# Side-chain requirements of a nanobody directed at a sulfur carrier protein

A patch of valines and alanines on β-strands, with acidic residues beside it, poses a double chemical problem. A binder must cover nonpolar side chains that offer little to grip, while compensating nearby carboxylates for any water it displaces. The target here, a sulfur carrier protein from Actinomycetes, presents such a site, and the binder is a nanobody.

Target sequence: MSGGDQAHGTGRARLRITLNGEPHDADPGTTVRGLVEHVTGHRVGDDGHRPDGGRLGVAVAVDETVVPRSRWSARTLVDGERVDVVTAVQGG

Starting nanobody: DVQLQASGGGSVQAGGSLRLSCVASQNISRFNLLGWYRQVPGSQRERVALILGGLTQYAGSVEGRFTISRDNAKNSIYLQMNNLKPEDSAVYYCRAVDDRGYWGQGTQVTVSS

Computed backbone of the complex, before any changes:
């Protein structure tokens, strides 16, 4: 019988992804929307837009496949994925 | 069925400039991701610059010195490289991705001190 005393050392399993070329750990179940919030520091609604109506110049690809804003909240990250979160460059 | 032809590499002294070009055999407006990568012998290819969703991103080591751009009318992608350093020496490859990914054949950049 595999009781709880045999489930030793189950520390939180984190996803290991590449974010903009650097190693990044994320909780299981993290979505692209959540990752965009992390990168930008802004709240992001389920539709991929800021709830306060502010601009959010962001594009996302996972393993070089574009993830459109409408899919950010449904796109769960997978261990080993390469994510590019590209933000608008502030012009001079 | 898409071919990318990279050119514009060469030898240059540190502090110099080069402009790389990459001509596609088909309309580049079809691609969602365009970029330049580089590789030194014995290392993995590393990202230098991307265009994604109309936005650009650069590796930290080249930011402020390199500029990626595109010209849809000429089916071309460019990398303007300014203030070149010896550590920029590498084979540079252009990349284009839609449903499939395509690589150019590479063009050598050599920067001498």
């Amino acid at each position: 019988m595999s009781g709880g005393d045999q489930a030793h050392g189950t520390g939180r399993a984190r996803l290991r992804i590449t974010l903009n070329g650097e190693p990044h750990d994320a909780d299981p179940g993290t979505t692209v929307r959540g990752l965009v919030e992390h990168v930008t520091g802004h709240r992001v609604g389920d539709d991929g837009h800021r709830p306060d109506g502010g601009r959010l110049g962001v594009a996302v690809a996972v393993d070089e496949t574009v993830v459109p804003r409408s899919r950010w909240s449904a796109r769960t990250l997978v261990d080993g994925e390469r994510v590019d979160v590209v933000t608008a460059v502030q012009g001079g | 069925d898409v071919q990318l032809q990279a050119s514009g590499g060469g030898s240059v002294q540190a502090g110099g400039s080069l402009r790389l070009s990459c001509v596609a055999s088909q309309n580049i407006s079809r691609f969602n991701l365009l970029g330049w990568y580089r590789q030194v012998p014995g290392s993995q290819r590393e990202r230098v610059a991307l265009i994604l969703g109309g936005l650009t991103q650069y590796a930290g080591s080249v930011e402020g010195r390199f500029t990626i751009s595109r010209d849809n009318a000429k089916n071309s992608i460019y990398l303007q490289m300014n203030n070149l350093k010896p550590e920029d020496s590498a084979v540079y490859y252009c990349r284009a991705v839609d449903d499939r990914g395509y690589w150019g054949q590479g063009t050598q950049v050599t920067v001498s001190s």

All structures and binding effects described here are model predictions, and experiments might show something different. Numbering runs sequentially along each chain and follows no antibody scheme.

At the outset, the binder's CDR2 leucines L52 and L55 cover the target's nonpolar patch around A59 and V86. The target's E64 pairs with binder R95 and accepts a hydrogen bond from binder Y37, while the target's D84 pairs with binder R47. Every mutation is made in the nanobody and judged against the working design, the best obtained up to that point.

## 1. L33Q

The CDR1 mutation L33Q is predicted to boost binding greatly. Leucine merely rests against the target's E64, whereas glutamine keeps that contact and adds a hydrogen bond to the E64 backbone. An amide plausibly suits this polar spot better than a hydrocarbon does.

Elsewhere, binder Q57 gains a hydrogen bond to target N20, while binder R47 loses its contacts with N20 and binder Y37 its bond to E64. The Q33 variant becomes the working design.

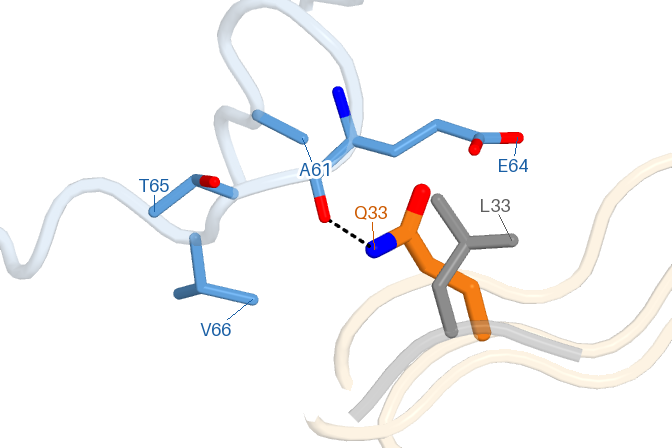
L33Q beside target A61, E64, T65 and V66, with the old side chain in gray, the new one in orange and target residues in blue. The close-ups each come from a single predicted structure, whose polar contacts are dashed; the discussion ignores those that don't recur across predictions.

## 2. N32S/Q33L/G53L

With N32S/Q33L/G53L, predicted binding is essentially unchanged. In CDR1, S32 only grazes target V66, which asparagine contacted well, and L33 gives up the backbone bond to target E64 as the bond from binder Y37 returns. In CDR2, L53 reaches target A59 and V66. Gains and losses may cancel, and none of these mutations is retained.

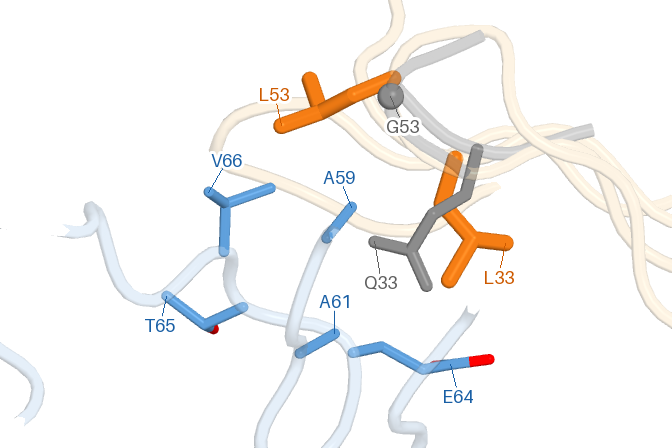
Q33L and G53L near target A59, A61, E64, T65 and V66.

## 3. N32K/L50S/V97F

The calculation strongly disfavors N32K/L50S/V97F, and it is discarded. The original residues lie against target V66, D84 and E64, respectively, but the variant cannot be placed reliably on the target. A new charge in CDR1, lost bulk in CDR2 or a large ring in CDR3 could each be responsible.

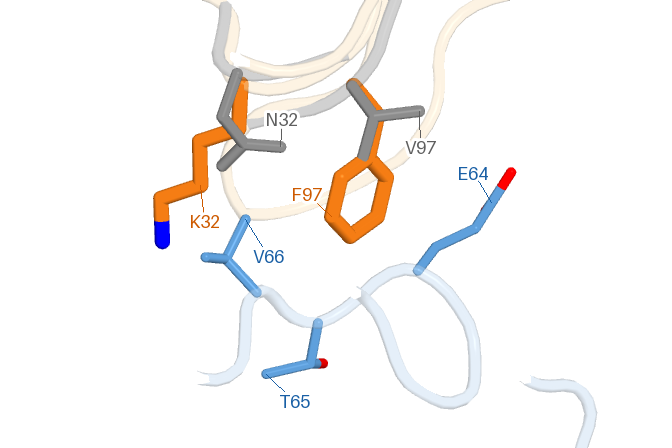
V97F and N32K laid onto the earlier design's pose, with target E64, T65 and V66.

## 4. L52Y

L52Y is expected to give a much weaker binder. This CDR2 leucine sits at the center of the nonpolar patch, touching target A59, V60, A61 and V86, and with tyrosine no dependable binding arrangement emerges. The rigid ring and its hydroxyl probably fit poorly there, so leucine stays.

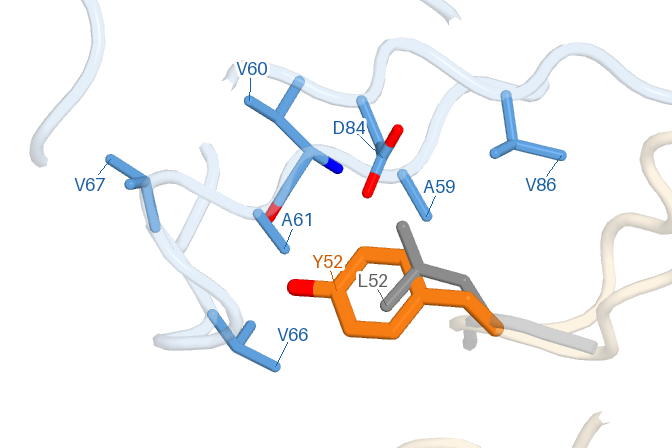
L52Y laid onto the earlier design's pose, among target A59, V60, A61, V66, V67, D84 and V86.

## 5. G53L

On its own, G53L is predicted to boost binding. Glycine scarcely reaches target A59, while leucine lies against both A59 and V66. The added nonpolar burial appears to outweigh the loss of a hydrogen bond from binder Q57 to the target's V85 backbone. This also suggests that the CDR1 mutations in design 2 masked a benefit. L53 joins the working design.

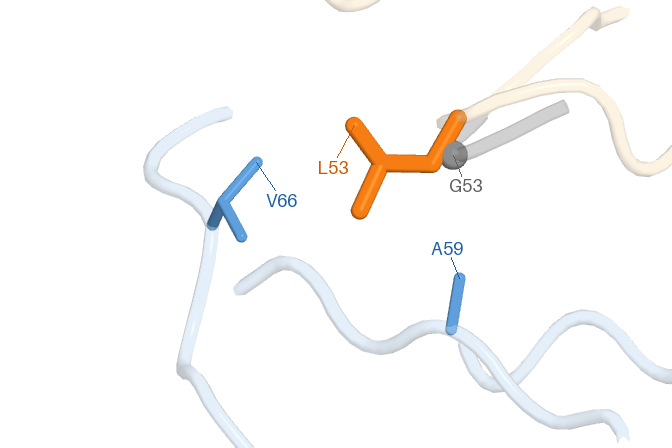
G53L next to target A59 and V66.

## 6. L34M

L34M makes no appreciable difference to predicted binding. Neither residue at this CDR1 position maintains contact with the target. The neighboring Q33 loses its bond to the target's E64 backbone without evident cost, so that particular bond may be dispensable. L34 is kept.

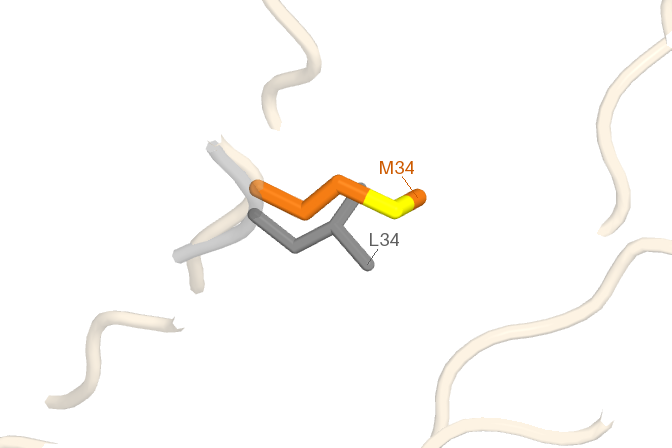
L34M, with no target residue close enough to be drawn.

## 7. D99S

The calculation is indifferent to D99S. Removing a negative charge might seem useful against an acidic site, but neither aspartate nor serine at this CDR3 position engages the target persistently. The working design is unaltered.

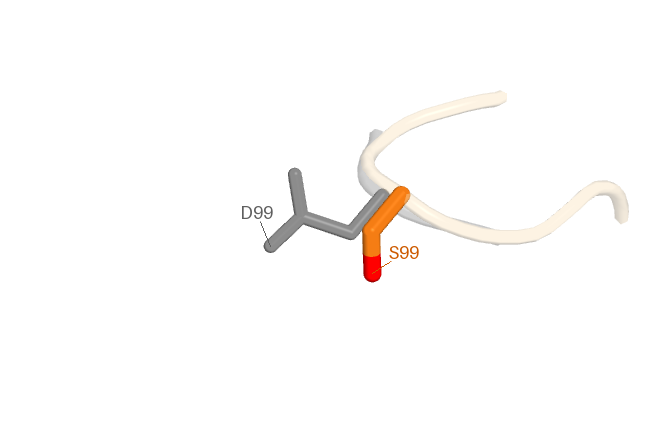
D99S, with no target residue near enough to appear.

## 8. R95V

R95V is predicted to diminish binding sharply. The CDR3 arginine forms a salt bridge with target E64, and the valine variant has no well-defined position on the target. A short, neutral side chain presumably leaves the carboxylate uncompensated. Arginine is retained.

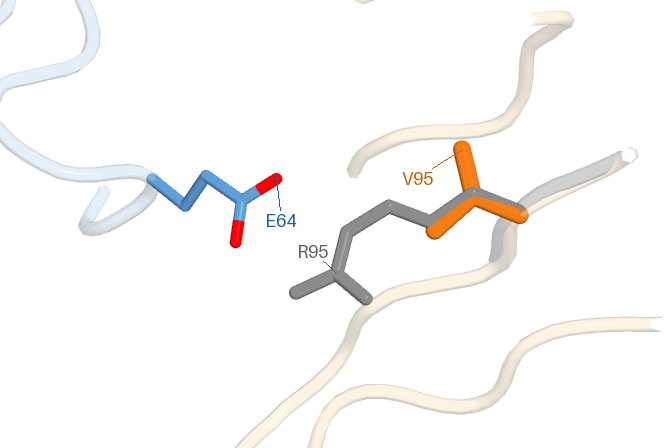
R95V laid onto the earlier design's pose, opposite target E64.

## 9. N32P/Q57R/D99S

The N32P/Q57R/D99S variant is expected to be a stronger binder. P32 preserves the contact with target V66 and may stiffen CDR1. R57 still lies along target N20 and V86 but lacks glutamine's hydrogen bond to N20, and S99 makes no lasting contact. Meanwhile, the bond from binder Q33 shifts from the backbone of target E64 to its side chain.

D99S alone was neutral, which points toward the other mutations without singling out either. All three enter the working design.

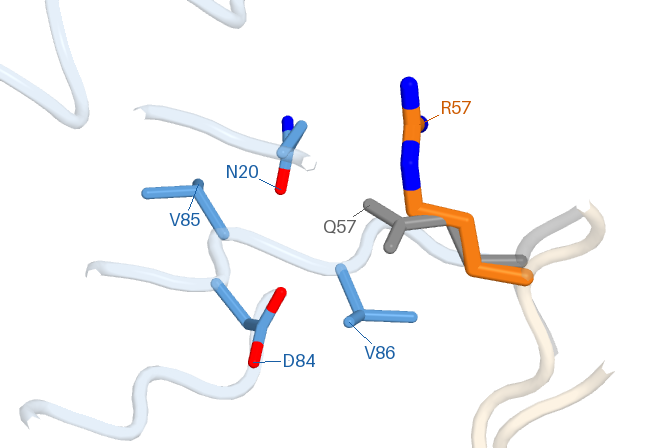
Q57R near target N20, D84, V85 and V86.

## 10. R95S

R95S is heavily disfavored by the calculation and is not adopted. Serine cannot reproduce the salt bridge to target E64, and no convincing complex is obtained. As with valine, the likely deficit is reach and charge, which a small polar group does not supply.

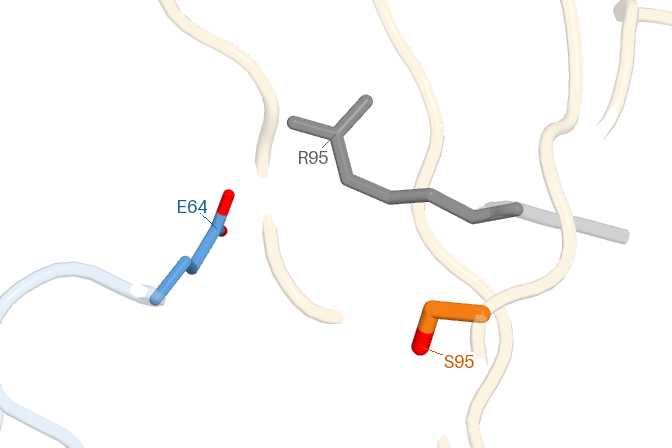
R95S and target E64.

## 11. L52H/R57L/R95H

Combining L52H/R57L/R95H is expected to yield a far weaker binder, with no trustworthy placement on the target. The mutations put a polar ring at the nonpolar center, shorten the side chain beside target N20 and V86, and replace the partner of target E64. Positions 52 and 95 have already proved sensitive, but this design cannot apportion the loss. It is set aside.

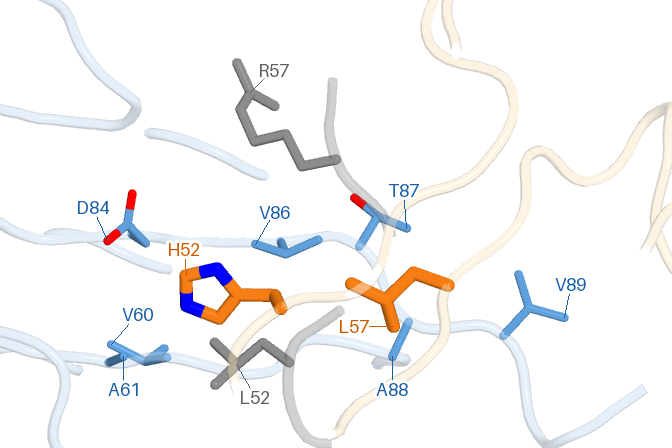
L52H and R57L with target V60, A61, D84, V86, T87, A88 and V89.

## 12. R57Y

R57Y is predicted to diminish binding. Tyrosine keeps arginine's contacts with target N20 and V86, hydrogen-bonds to the N20 backbone and reaches target Q90, which also bonds to the backbone of binder Y58. These richer contacts do not explain the decline. R57 remains.

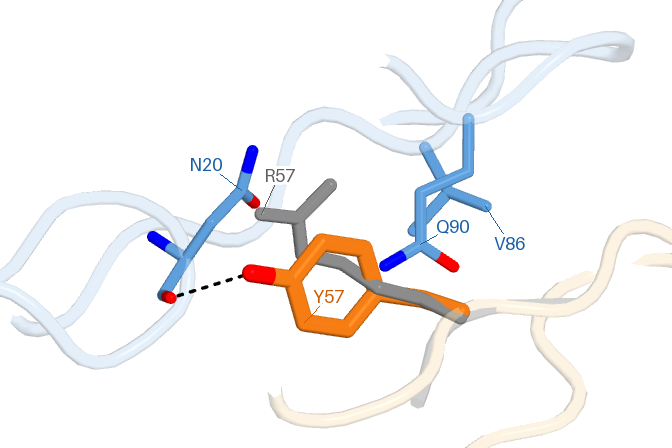
R57Y beside target N20, V86 and Q90.

## 13. R57L

Predicted binding holds level with R57L. Leucine touches target N20 and V86 just as arginine does, suggesting that an aliphatic stretch matters more here than charge. It also makes R57L an unlikely cause of the loss in design 11. The working design keeps arginine.

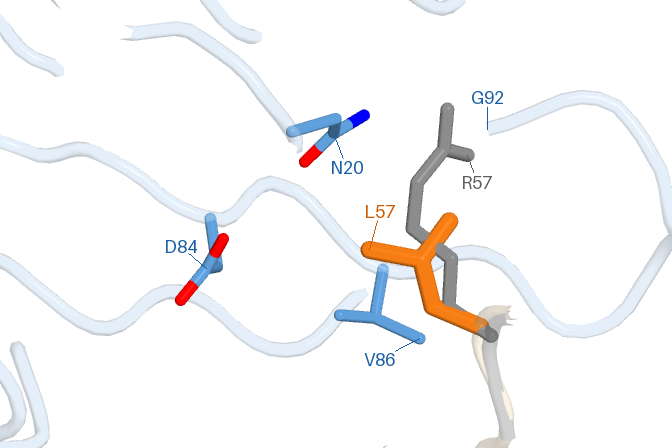
R57L with target N20, D84, V86 and G92.

## 14. L55F

The calculation disfavors L55F. This CDR2 leucine nestles against target V58, A59, V86, T87 and A88, and phenylalanine retains these neighbors while adding G57. No contact is lost to account for the result, though a flat ring may match the surface less well than a branched chain. Leucine is kept.

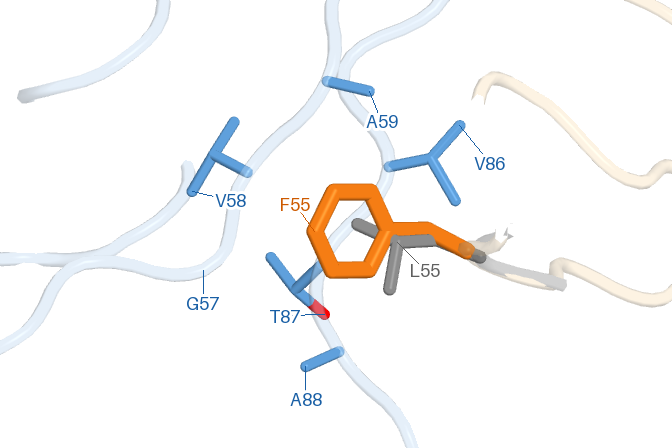
L55F among target G57, V58, A59, V86, T87 and A88.

## 15. Q33M/L55G/R57Q

A much weaker binder is expected from Q33M/L55G/R57Q, whose placement on the target is uncertain. Methionine cannot supply the hydrogen bond to target E64, and glycine removes the side chain that spans target V58 and A88. Glutamine served at position 57 earlier and is the least suspect, although no mutation is isolated. None is carried forward.

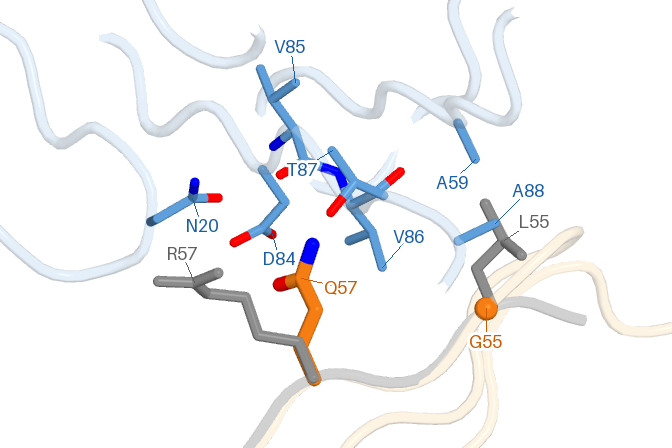
L55G and R57Q laid onto the earlier design's pose, with target N20, A59, D84, V85, V86, T87 and A88.

## 16. R95H

R95H alone is predicted to diminish binding severely, leaving no reliable model of the complex. Histidine is shorter than arginine and mostly uncharged at neutral pH, so it probably cannot sustain the salt bridge to target E64. This mutation could by itself account for the loss in design 11. R95 stays.

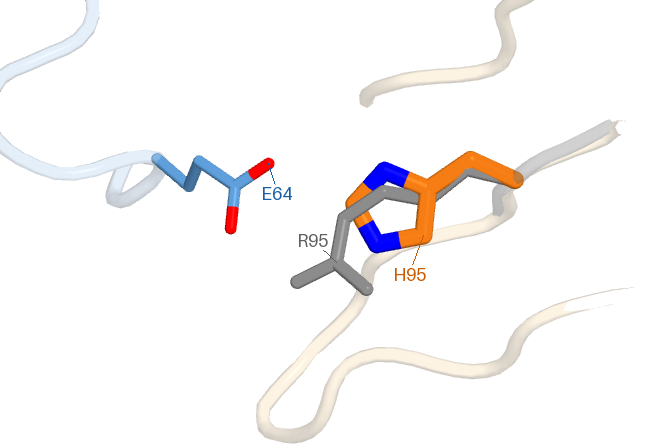
R95H laid onto the earlier design's pose, facing target E64.

## What the target asks of a binder

The best nanobody is design 9, which carries N32P/L33Q/G53L/Q57R/D99S. It is expected to be a much stronger binder than the starting sequence, and its interface is modeled with confidence.

Final nanobody: DVQLQASGGGSVQAGGSLRLSCVASQNISRFPQLGWYRQVPGSQRERVALILLGLTRYAGSVEGRFTISRDNAKNSIYLQMNNLKPEDSAVYYCRAVDSRGYWGQGTQVTVSS

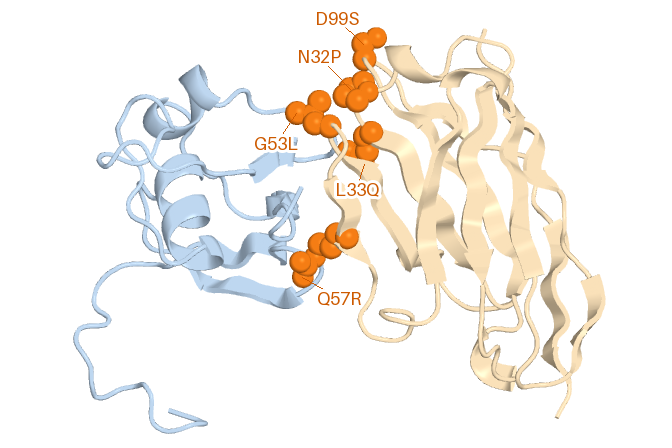
The whole final complex, with the target in pale blue, the binder in pale orange and side chains that differ from the start as orange spheres.

The predictions favor leucines at binder positions 52, 53 and 55, covering the target's nonpolar surface around A59, V66 and V86. At target E64, they favor the long, charged R95 and the hydrogen-bonding Q33. Binder R47 and L50 meet target D84, and binder P32 and V97 adjoin target V66 and E64, respectively, though none of these was tested alone. Position 57 accepts arginine or leucine, and positions 34 and 99 tolerate the mutations tried.

The calculations argue against shorter, neutral replacements for R95 and against aromatic rings at positions 52, 55 and 57, even where a ring adds contacts. Overall, they favor aliphatic side chains over the valines and alanines, with polar or positive partners for the carboxylates alongside.